The target is biogenesis of lysosome-related organelles complex 1 subunit 7, from Candida/Metschnikowiaceae.

Target sequence: MSESDGDFHPIELAAHLLLLGPLDSLNENFLQLHRLQHVLLTRLKMISERLDKIESGYGEGIAGNDVAAAQQQIKAVKNKLQEAQKRLLVVEKRVGSLER

Starting minibinder sequence: SKENVKELMKETKELIRLANEALKNLKKIEKVIEKIEKAKDKKEKKKLKKKLEKRMKEAVEQGEDIEDAVEALEEAVKAL

This is the structural model for those sequences.
Amino acid sequence: MSESDGDFHPIELAAHLLLLGPLDSLNENFLQLHRLQHVLLTRLKMISERLDKIESGYGEGIAGNDVAAAQQQIKAVKNKLQEAQKRLLVVEKRVGSLER
Amino acid sequence: SKENVKELMKETKELIRLANEALKNLKKIEKVIEKIEKAKDKKEKKKLKKKLEKRMKEAVEQGEDIEDAVEALEEAVKAL
Repeated sequence: MSESDGDFHPIELAAHLLLLGPLDSLNENFLQLHRLQHVLLTRLKMISERLDKIESGYGEGIAGNDVAAAQQQIKAVKNKLQEAQKRLLVVEKRVGSLER
Repeated sequence: SKENVKELMKETKELIRLANEALKNLKKIEKVIEKIEKAKDKKEKKKLKKKLEKRMKEAVEQGEDIEDAVEALEEAVKAL
């Protein structure tokens, strides 16, 4: 299988569902959130790179300042998503402890 | 254009709002877990676990909303 860059494989997902017992919905949610976090950070990185090139073309001016402000906001979103990821890992560990 | 840059700013602002809401819900999830850890009554633990499941579903929905907002942001950047 040439699709090994972080996408879910149907067999892997099916195995997780079959093995997890009565809290399948929570574990599925954790998997979905981790996948979403990874994809979102990658897409935001790509957007930031495109804006860097566009900002160079606009130069200094009202439009260029607004593009620079958008980049700062995207950076803030990336930081917030990274914080969310750290909190999600802690939540996942604590939920696992509740099952014991 | 000026309209395209305005749309870019609008989309980044919405994305920040959605990210803040997701973090707020995660903090509430942490509090629910704390209550479950301290609860001594089995009936209360069951009620709190239901609340946890509901909030986790909300967290997934928030992630999907953020994904939609990122898509809108990508389109706004392409329009520049």

All structures and outcomes here are computed rather than measured, with each effect found by comparing the scores of predicted interfaces.

## Trial 1: Position 12

What happens when threonine 12, in the binder's first helix, is changed to valine?

Prediction: The variant is superior to the starting design by the score and becomes the current lead. Thr12 rests against target Gln73, while Val12 keeps that contact and adds target Ile74. Valine has a methyl where threonine has a hydroxyl, which probably suits this nonpolar neighbor.

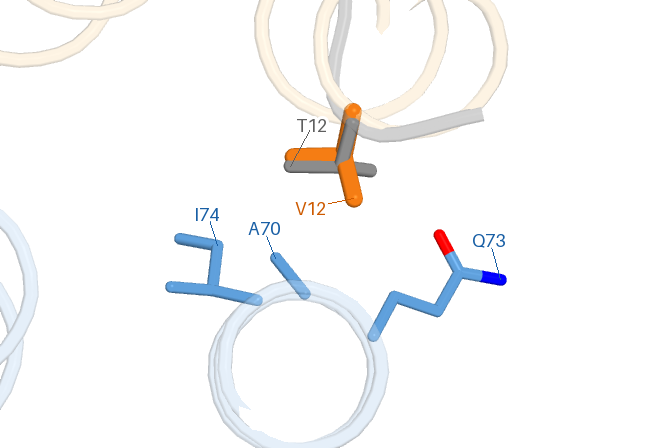
Binder threonine 12 to valine, with the old side chain in gray, the new one in orange, and target Ala70, Gln73 and Ile74 in blue. The close-ups each come from a single predicted structure, whose polar contacts are dashed; the text follows the consensus of the predictions, so the two can differ.

## Trial 2: Positions 2, 63 and 78

How does the binder fare with lysine 2 to glutamate, glycine 63 to asparagine and lysine 78 to glutamate?

Prediction: It is far superior by the score, and all three edits carry forward. In the second helix, Gly63 only grazes target Leu36 and Leu40, whereas Asn63 settles against target Leu33 and Leu36. Glu78 forms a salt bridge with target Arg50, which the like-charged lysine hardly meets. Position 2 has no stable contact either way, and binder Glu53 loses target Leu26. Fuller packing and a matched charge could both help, but neither is tested alone.

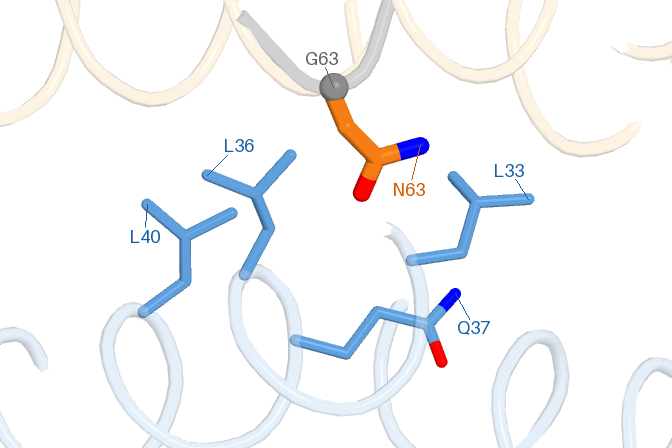
Binder glycine 63 to asparagine, beside target Leu33, Leu36, Gln37 and Leu40.

## Trial 3: Position 30

What does a charge reversal in the binder's first helix, glutamate 30 to arginine, do?

Prediction: The result is inferior by the score, so Glu30 stays. Glutamate lies against target Arg87 and forms a salt bridge with it. Arginine gives this up and merely brushes target Arg94, which also loses its contact with binder Ile33. A positive side chain is likely a poor match for this arginine-rich stretch.

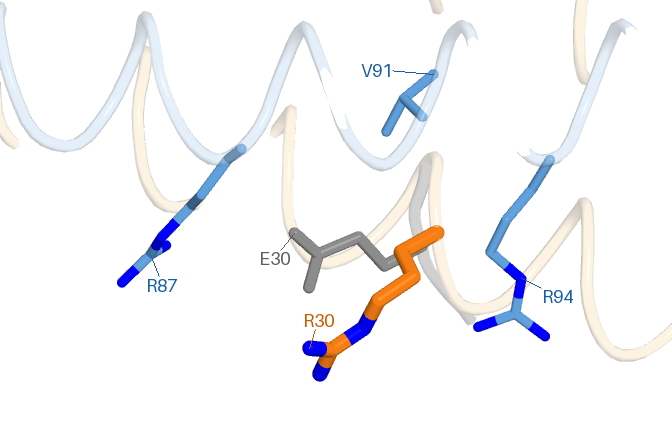
Binder glutamate 30 to arginine, with target Arg87, Val91 and Arg94.

## Trial 4: Position 23

What comes of trimming leucine 23 to alanine in the same helix?

Prediction: By the score, this design is superior, and it becomes the current lead. Leu23 contacts target Lys80, Glu83 and Ala84, while Ala23 only skims Lys80. Binder Ala19 and Asn20 also stop packing against that lysine. In exchange, binder Leu26 reaches target Arg87, and binder Lys27 no longer sits close to that arginine. The smaller residue may let the helix settle with less repulsion between positive charges.

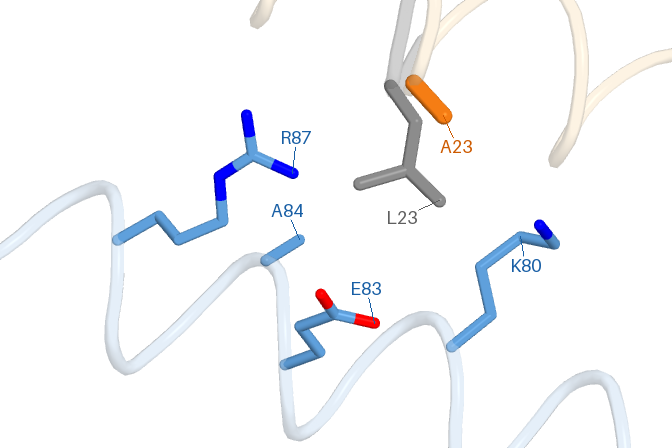
Binder leucine 23 to alanine, near target Lys80, Glu83, Ala84 and Arg87.

## Trial 5: Positions 26, 52 and 66

What if the binder takes leucine 26 to glycine, leucine 52 to tyrosine and isoleucine 66 to valine?

Prediction: The combination is far inferior by the score and is dropped. Binder Leu26 covers target Ala84 and Arg87, but glycine scarcely reaches Arg87. Tyr52 keeps the contact with the target's own Leu26 and adds its Val91 and Val95, while Val66 still meets target Leu40. Binder Met56 loses target Leu26, though several contacts appear elsewhere. Glycine is a plausible culprit, since it removes packing and tends to destabilize helices.

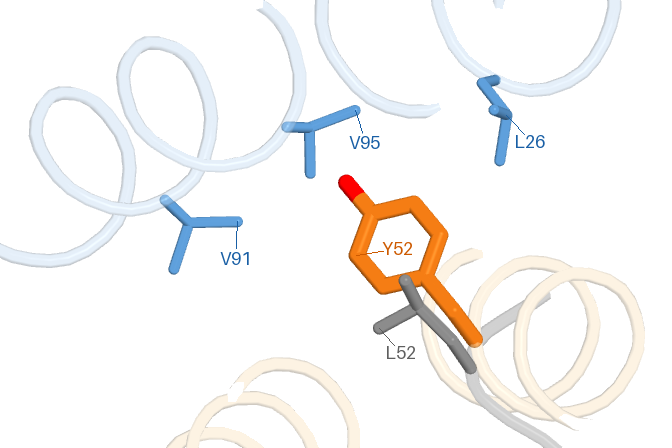
Binder leucine 52 to tyrosine, with target Leu26, Val91 and Val95.

## Trial 6: Positions 9, 70 and 77

How do three hydrophobic swaps in the binder play out: methionine 9 to valine, valine 70 to isoleucine and valine 77 to phenylalanine?

Prediction: Together they are far inferior by the score, and the current lead stands. Val9 retains target Asp66 but loses target Ala70, as does binder Leu8. Ile70 keeps the same partners, and Phe77 adds target Ile54 to Arg50 and Leu51. Binder Glu71 gains a salt bridge with target Arg43. Uncovering Ala70 or accommodating the bulky ring may outweigh these gains.

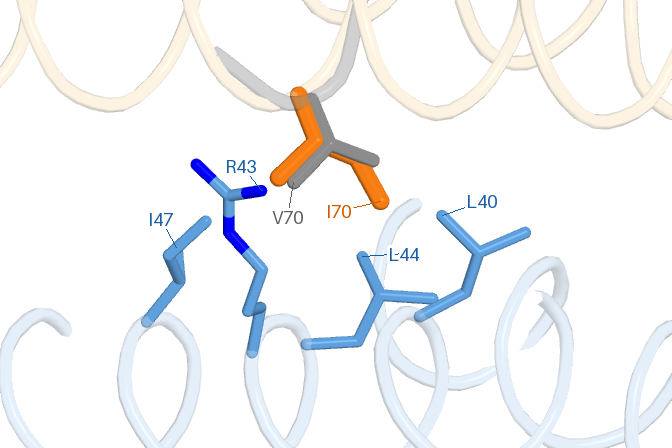
Binder valine 70 to isoleucine, among target Leu40, Arg43, Leu44 and Ile47.

## Trial 7: Position 78

What is the effect of glutamate 78 to histidine, near the end of the binder's second helix?

Prediction: The two designs are about level by the score, and Glu78 is retained. Its salt bridge with target Arg50 gives way to a glancing contact from the mostly neutral histidine. This suggests that the bridge itself contributes little.

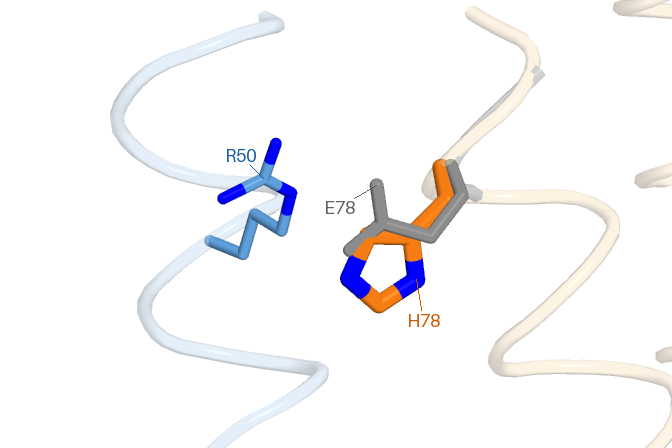
Binder glutamate 78 to histidine, next to target Arg50.

## Trial 8: Positions 33, 60 and 70

Where do isoleucine 33 to leucine, valine 60 to lysine and valine 70 to isoleucine leave the binder?

Prediction: It is essentially unchanged by the score, and none of the edits is kept. Binder Leu33 preserves the contacts with target Val91, Arg94 and Val95, and Ile70 those with target Leu40, Arg43 and Leu44. Lys60 holds target Gln32 but lets go of the target's Asn29 and Leu33. The apparent tolerance of Ile70 points toward the other two edits as the trouble in trial 6.

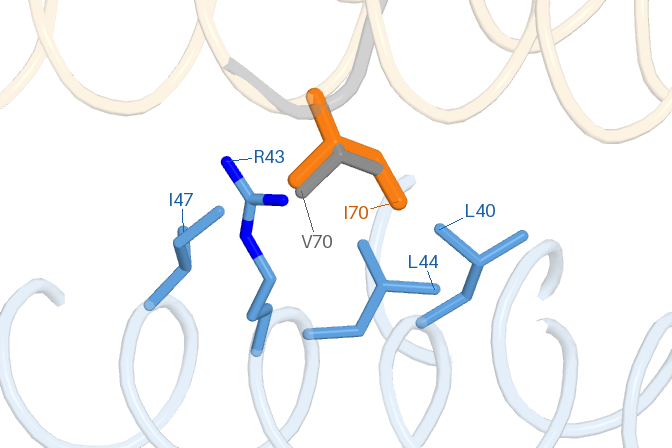
Binder valine 70 to isoleucine, shown with target Leu40, Arg43, Leu44 and Ile47.

## Trial 9: Position 36

How does isoleucine 36 to leucine, late in the binder's first helix, compare?

Prediction: It roughly ties with the current lead by the score, so Ile36 remains. Both isomers lean on target Leu98, and binder Ile29 gains a contact with target Val91. Either branching pattern seems to supply enough nonpolar surface.

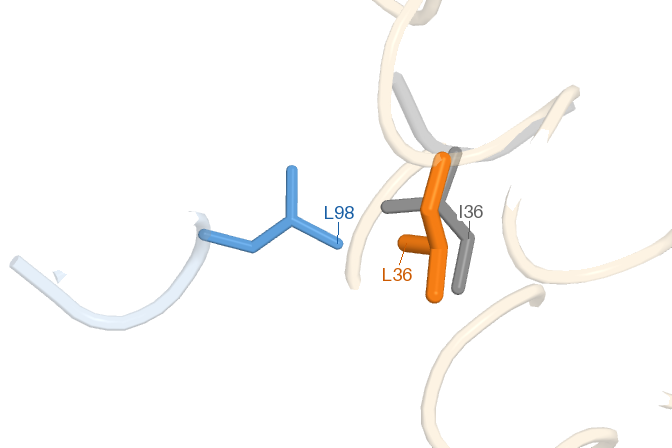
Binder isoleucine 36 to leucine beside target Leu98, with the old binder superimposed on the new pose.

## Trial 10: Position 5

What follows from valine 5 to isoleucine, early in that helix?

Prediction: The variant is comparable by the score and is not adopted. Val5 touches target Tyr58, Asp66 and Val67, whereas Ile5 touches only Asp66. The contacts do not explain why this loss costs so little.

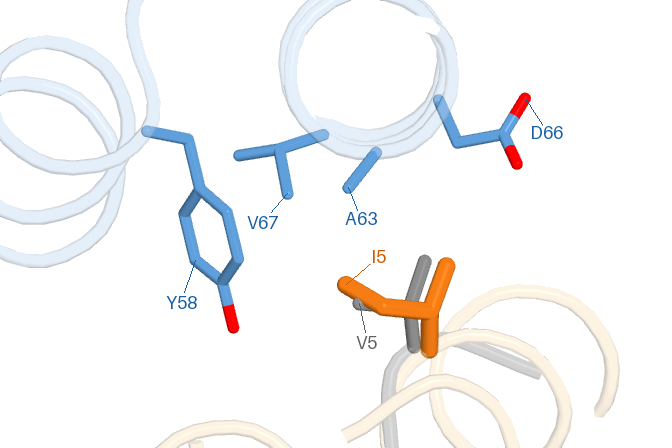
Binder valine 5 to isoleucine, with target Tyr58, Ala63, Asp66 and Val67.

## Trial 11: Positions 37, 67 and 73

How does the binder respond to glutamate 37 to aspartate, glutamate 67 to arginine and leucine 73 to methionine?

Prediction: By the score it is inferior, and the edits are set aside. Asp37 maintains the salt bridge with target Arg94, and Met73 still meets target Ile47 and Ile74. Position 67 changes most, trading target Leu40 and a salt bridge with target Arg43 for target Leu36. Placing a positive charge near Arg43 may be unfavorable, though the other edits could share the blame.

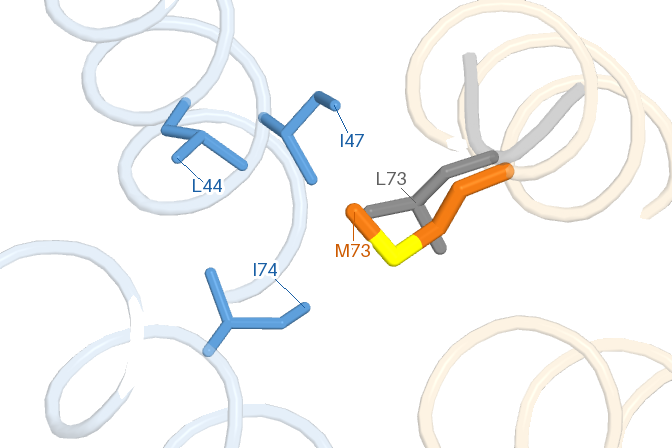
Binder leucine 73 to methionine, near target Leu44, Ile47 and Ile74.

## Trial 12: Positions 36, 51 and 63

What about isoleucine 36 to leucine, lysine 51 to glutamate and asparagine 63 to isoleucine in the binder?

Prediction: This set is far inferior by the score and is discarded. The variant cannot be placed reliably on the target, so its contacts are unknown. In the current lead, Lys51 has no stable partner and Asn63 sits against target Leu33 and Leu36. Since the edit at 36 is neutral alone, suspicion falls on position 63, without clearing the charge reversal at 51.

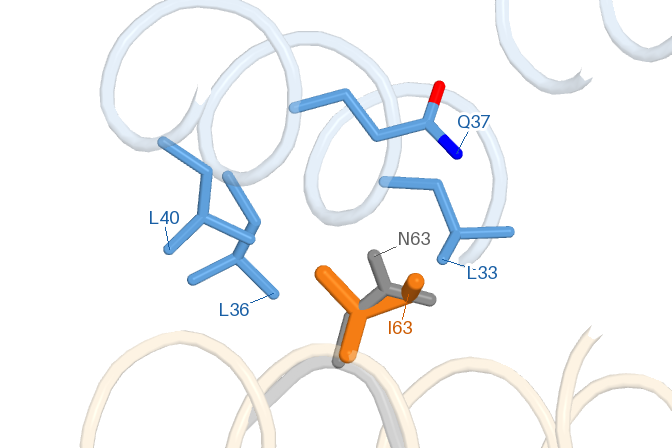
Binder asparagine 63 to isoleucine, with the variant overlaid on the earlier design's pose near target Leu33, Leu36, Gln37 and Leu40.

## Trial 13: Positions 12, 15 and 56

What do valine 12 to serine, leucine 15 to tyrosine and methionine 56 to glutamate do to the binder?

Prediction: The design is far inferior by the score, leaving the current lead in place. No trustworthy arrangement of the complex emerges. Before the edits, Val12 contacts target Ala70, Gln73 and Ile74, Leu15 contacts target Val77, and Met56 contacts target Leu26, Asn29 and Phe30. Hydroxyl groups and a negative charge probably fit these largely nonpolar patches poorly.

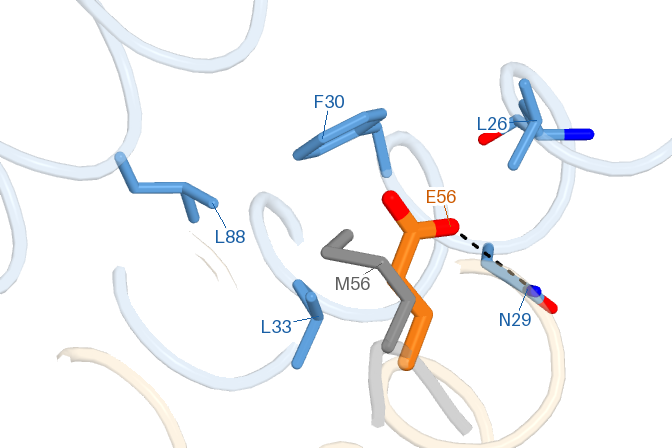
Binder methionine 56 to glutamate, with target Leu26, Asn29, Phe30, Leu33 and Leu88.

## Trial 14: Positions 20, 37 and 63

How do three polar swaps in the binder fare: asparagine 20 to glutamine, glutamate 37 to aspartate and asparagine 63 to threonine?

Prediction: They prove far inferior by the score and are not kept. Position 20 loses its faint contact with target Lys80, and Thr63 keeps target Leu36 but not Leu33. The shorter Asp37 drops the salt bridge with target Arg94 and just grazes target Leu98. Aspartate does make that bridge in trial 11, so its reach seems to depend on the surrounding edits.

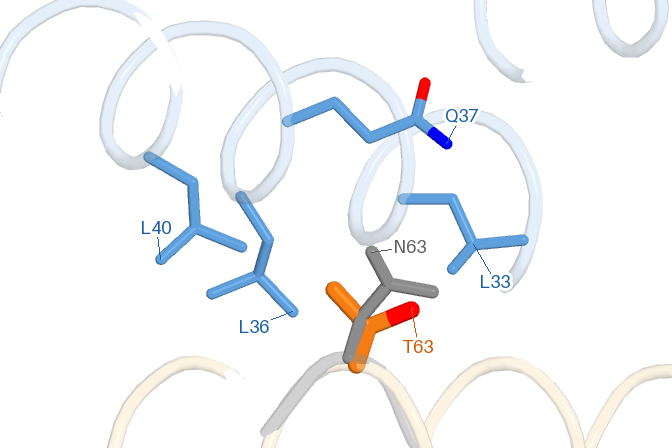
Binder asparagine 63 to threonine, beside target Leu33, Leu36, Gln37 and Leu40.

## Trial 15: Positions 23, 59 and 60

What happens with larger binder side chains, from alanine 23 to leucine, alanine 59 to phenylalanine and valine 60 to isoleucine?

Prediction: By the score, the variant is far inferior, and the current lead holds. Phe59 still meets target Leu33, and Ile60 target Asn29, Gln32 and Leu33, so their bulk finds no new partner. Leu23 regains target Glu83 and Ala84, but binder Lys27 again approaches target Arg87. That fits the repulsion proposed in trial 4, although crowding at 59 and 60 could also matter.

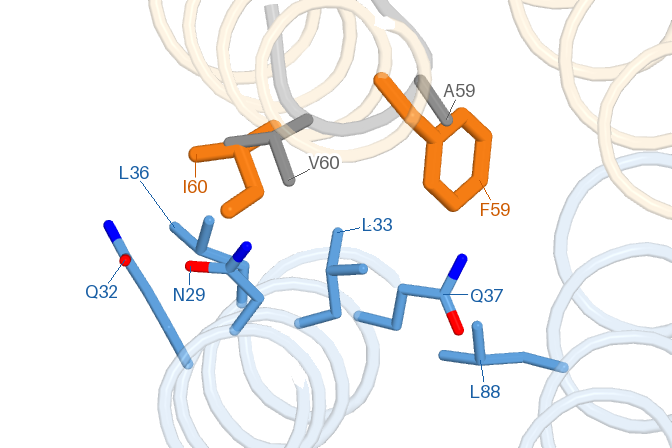
Binder valine 60 to isoleucine and alanine 59 to phenylalanine, with target Asn29, Gln32, Leu33, Leu36, Gln37 and Leu88.

## Trial 16: Positions 59, 63 and 77

What results from alanine 59 to tryptophan, asparagine 63 to leucine and valine 77 to tryptophan, all in the binder's second helix?

Prediction: The trio is far inferior by the score and is rejected. The binder's placement is too uncertain to read contacts from. In the current lead, Ala59 and Asn63 share target Leu33, and binder Val77 lies against target Arg50 and Leu51. Tryptophans may be too large for these sites, and losing Asn63 may add to the cost.

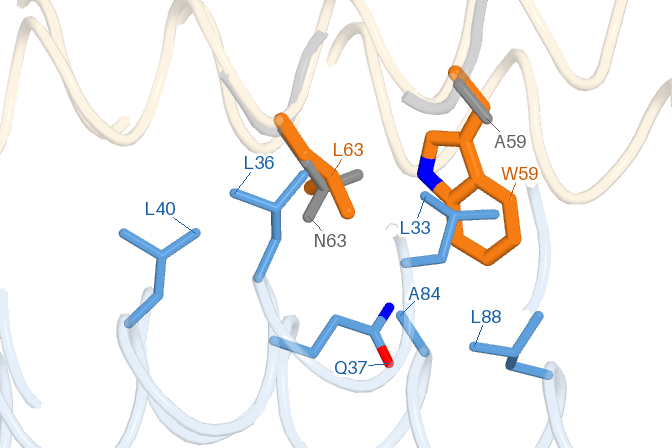
Binder asparagine 63 to leucine and alanine 59 to tryptophan, with target Leu33, Leu36, Gln37, Leu40, Ala84 and Leu88.

## Trial 17: Positions 15, 30 and 56

How does the binder do with leucine 15 to lysine, glutamate 30 to methionine and methionine 56 to glutamine?

Prediction: It is far inferior by the score, so nothing carries forward. There is no dependable model of this complex. The edits put a charge where Leu15 meets target Val77, remove the acid that pairs with target Arg87, and place an amide where Met56 meets target Leu26 and Phe30. Any of these mismatches could contribute.

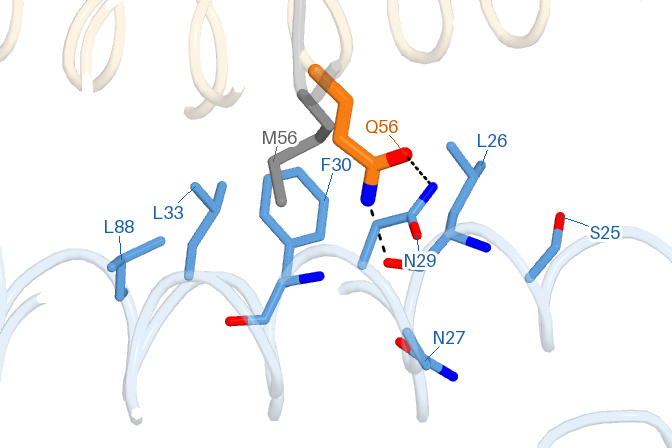
Binder methionine 56 to glutamine, among target residues including Leu26, Asn29, Phe30 and Leu33.

## Trial 18: Positions 16, 57 and 67

What comes of isoleucine 16 to valine, lysine 57 to glutamate and glutamate 67 to threonine in the binder?

Prediction: The design is superior by the score and becomes the current lead. Val16 keeps target Gln73, and position 57 only brushes target Asn29 either way. Thr67 gives up packing against target Leu40 and the salt bridge with target Arg43, touching both lightly. Meanwhile, binder Ala19 gains target Val77, and binder Asn63 forms a hydrogen bond with target Gln37. Smaller side chains may let their neighbors fit more closely, but no single edit can take the credit.

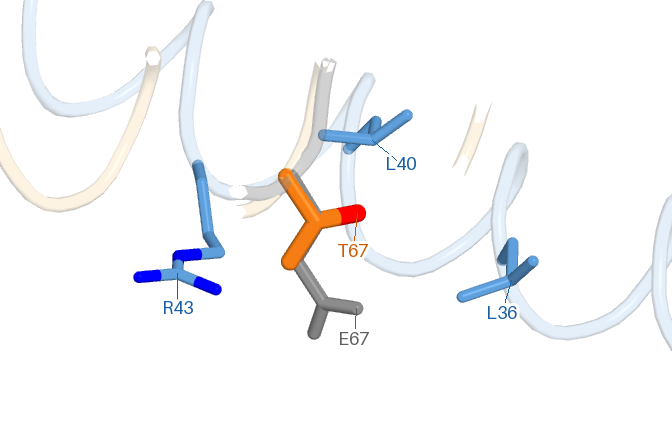
Binder glutamate 67 to threonine, near target Leu36, Leu40 and Arg43.

## What the predictions favor

The best design overall comes from trial 18 and is far superior to the start by the score, with a confidently predicted interface. It carries Glu2, Val12, Val16, Ala23, Glu57, Asn63, Thr67 and Glu78.

Final sequence: SEENVKELMKEVKELVRLANEAAKNLKKIEKVIEKIEKAKDKKEKKKLKKKLEKRMEEAVEQNEDITDAVEALEEAVEAL

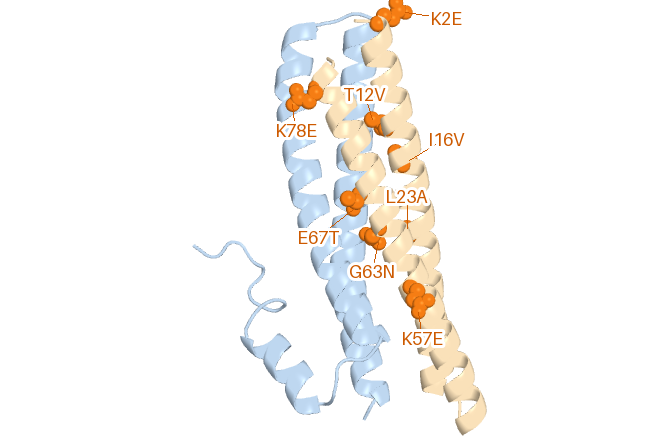
The whole final complex, with the target in pale blue, the binder in pale orange and side chains that differ from the start as orange spheres.

The predictions favor a nonpolar stripe along both binder helices. On the first, Met9, Val12, Leu15, Leu26, Ile33 and Ile36 follow the target from Asp66 to Leu98. On the second, Met56, Ala59, Ile66, Val70, Leu73 and Val77 follow it from Leu26 to Leu51. Single edits support valine over threonine at 12 and alanine over leucine at 23, while similar aliphatic residues appear interchangeable at 5, 33, 36 and 70.

Acidic binder residues face the target's arginines: Glu30 pairs with Arg87, Glu37 with Arg94 and Glu74 with Arg43. Glu30 has the most direct support, whereas the bridges from positions 67 and 78 look dispensable. Asparagine seems to suit binder position 63, where it both packs and hydrogen bonds, although that site is never edited alone.

The predictions argue against positive binder charges near target Arg87 and perhaps Arg43. On the less certain evidence of combined edits, they also disfavor polar residues at binder positions 12, 15 and 56, glycine at 26, and large aromatic rings at 59 and 77.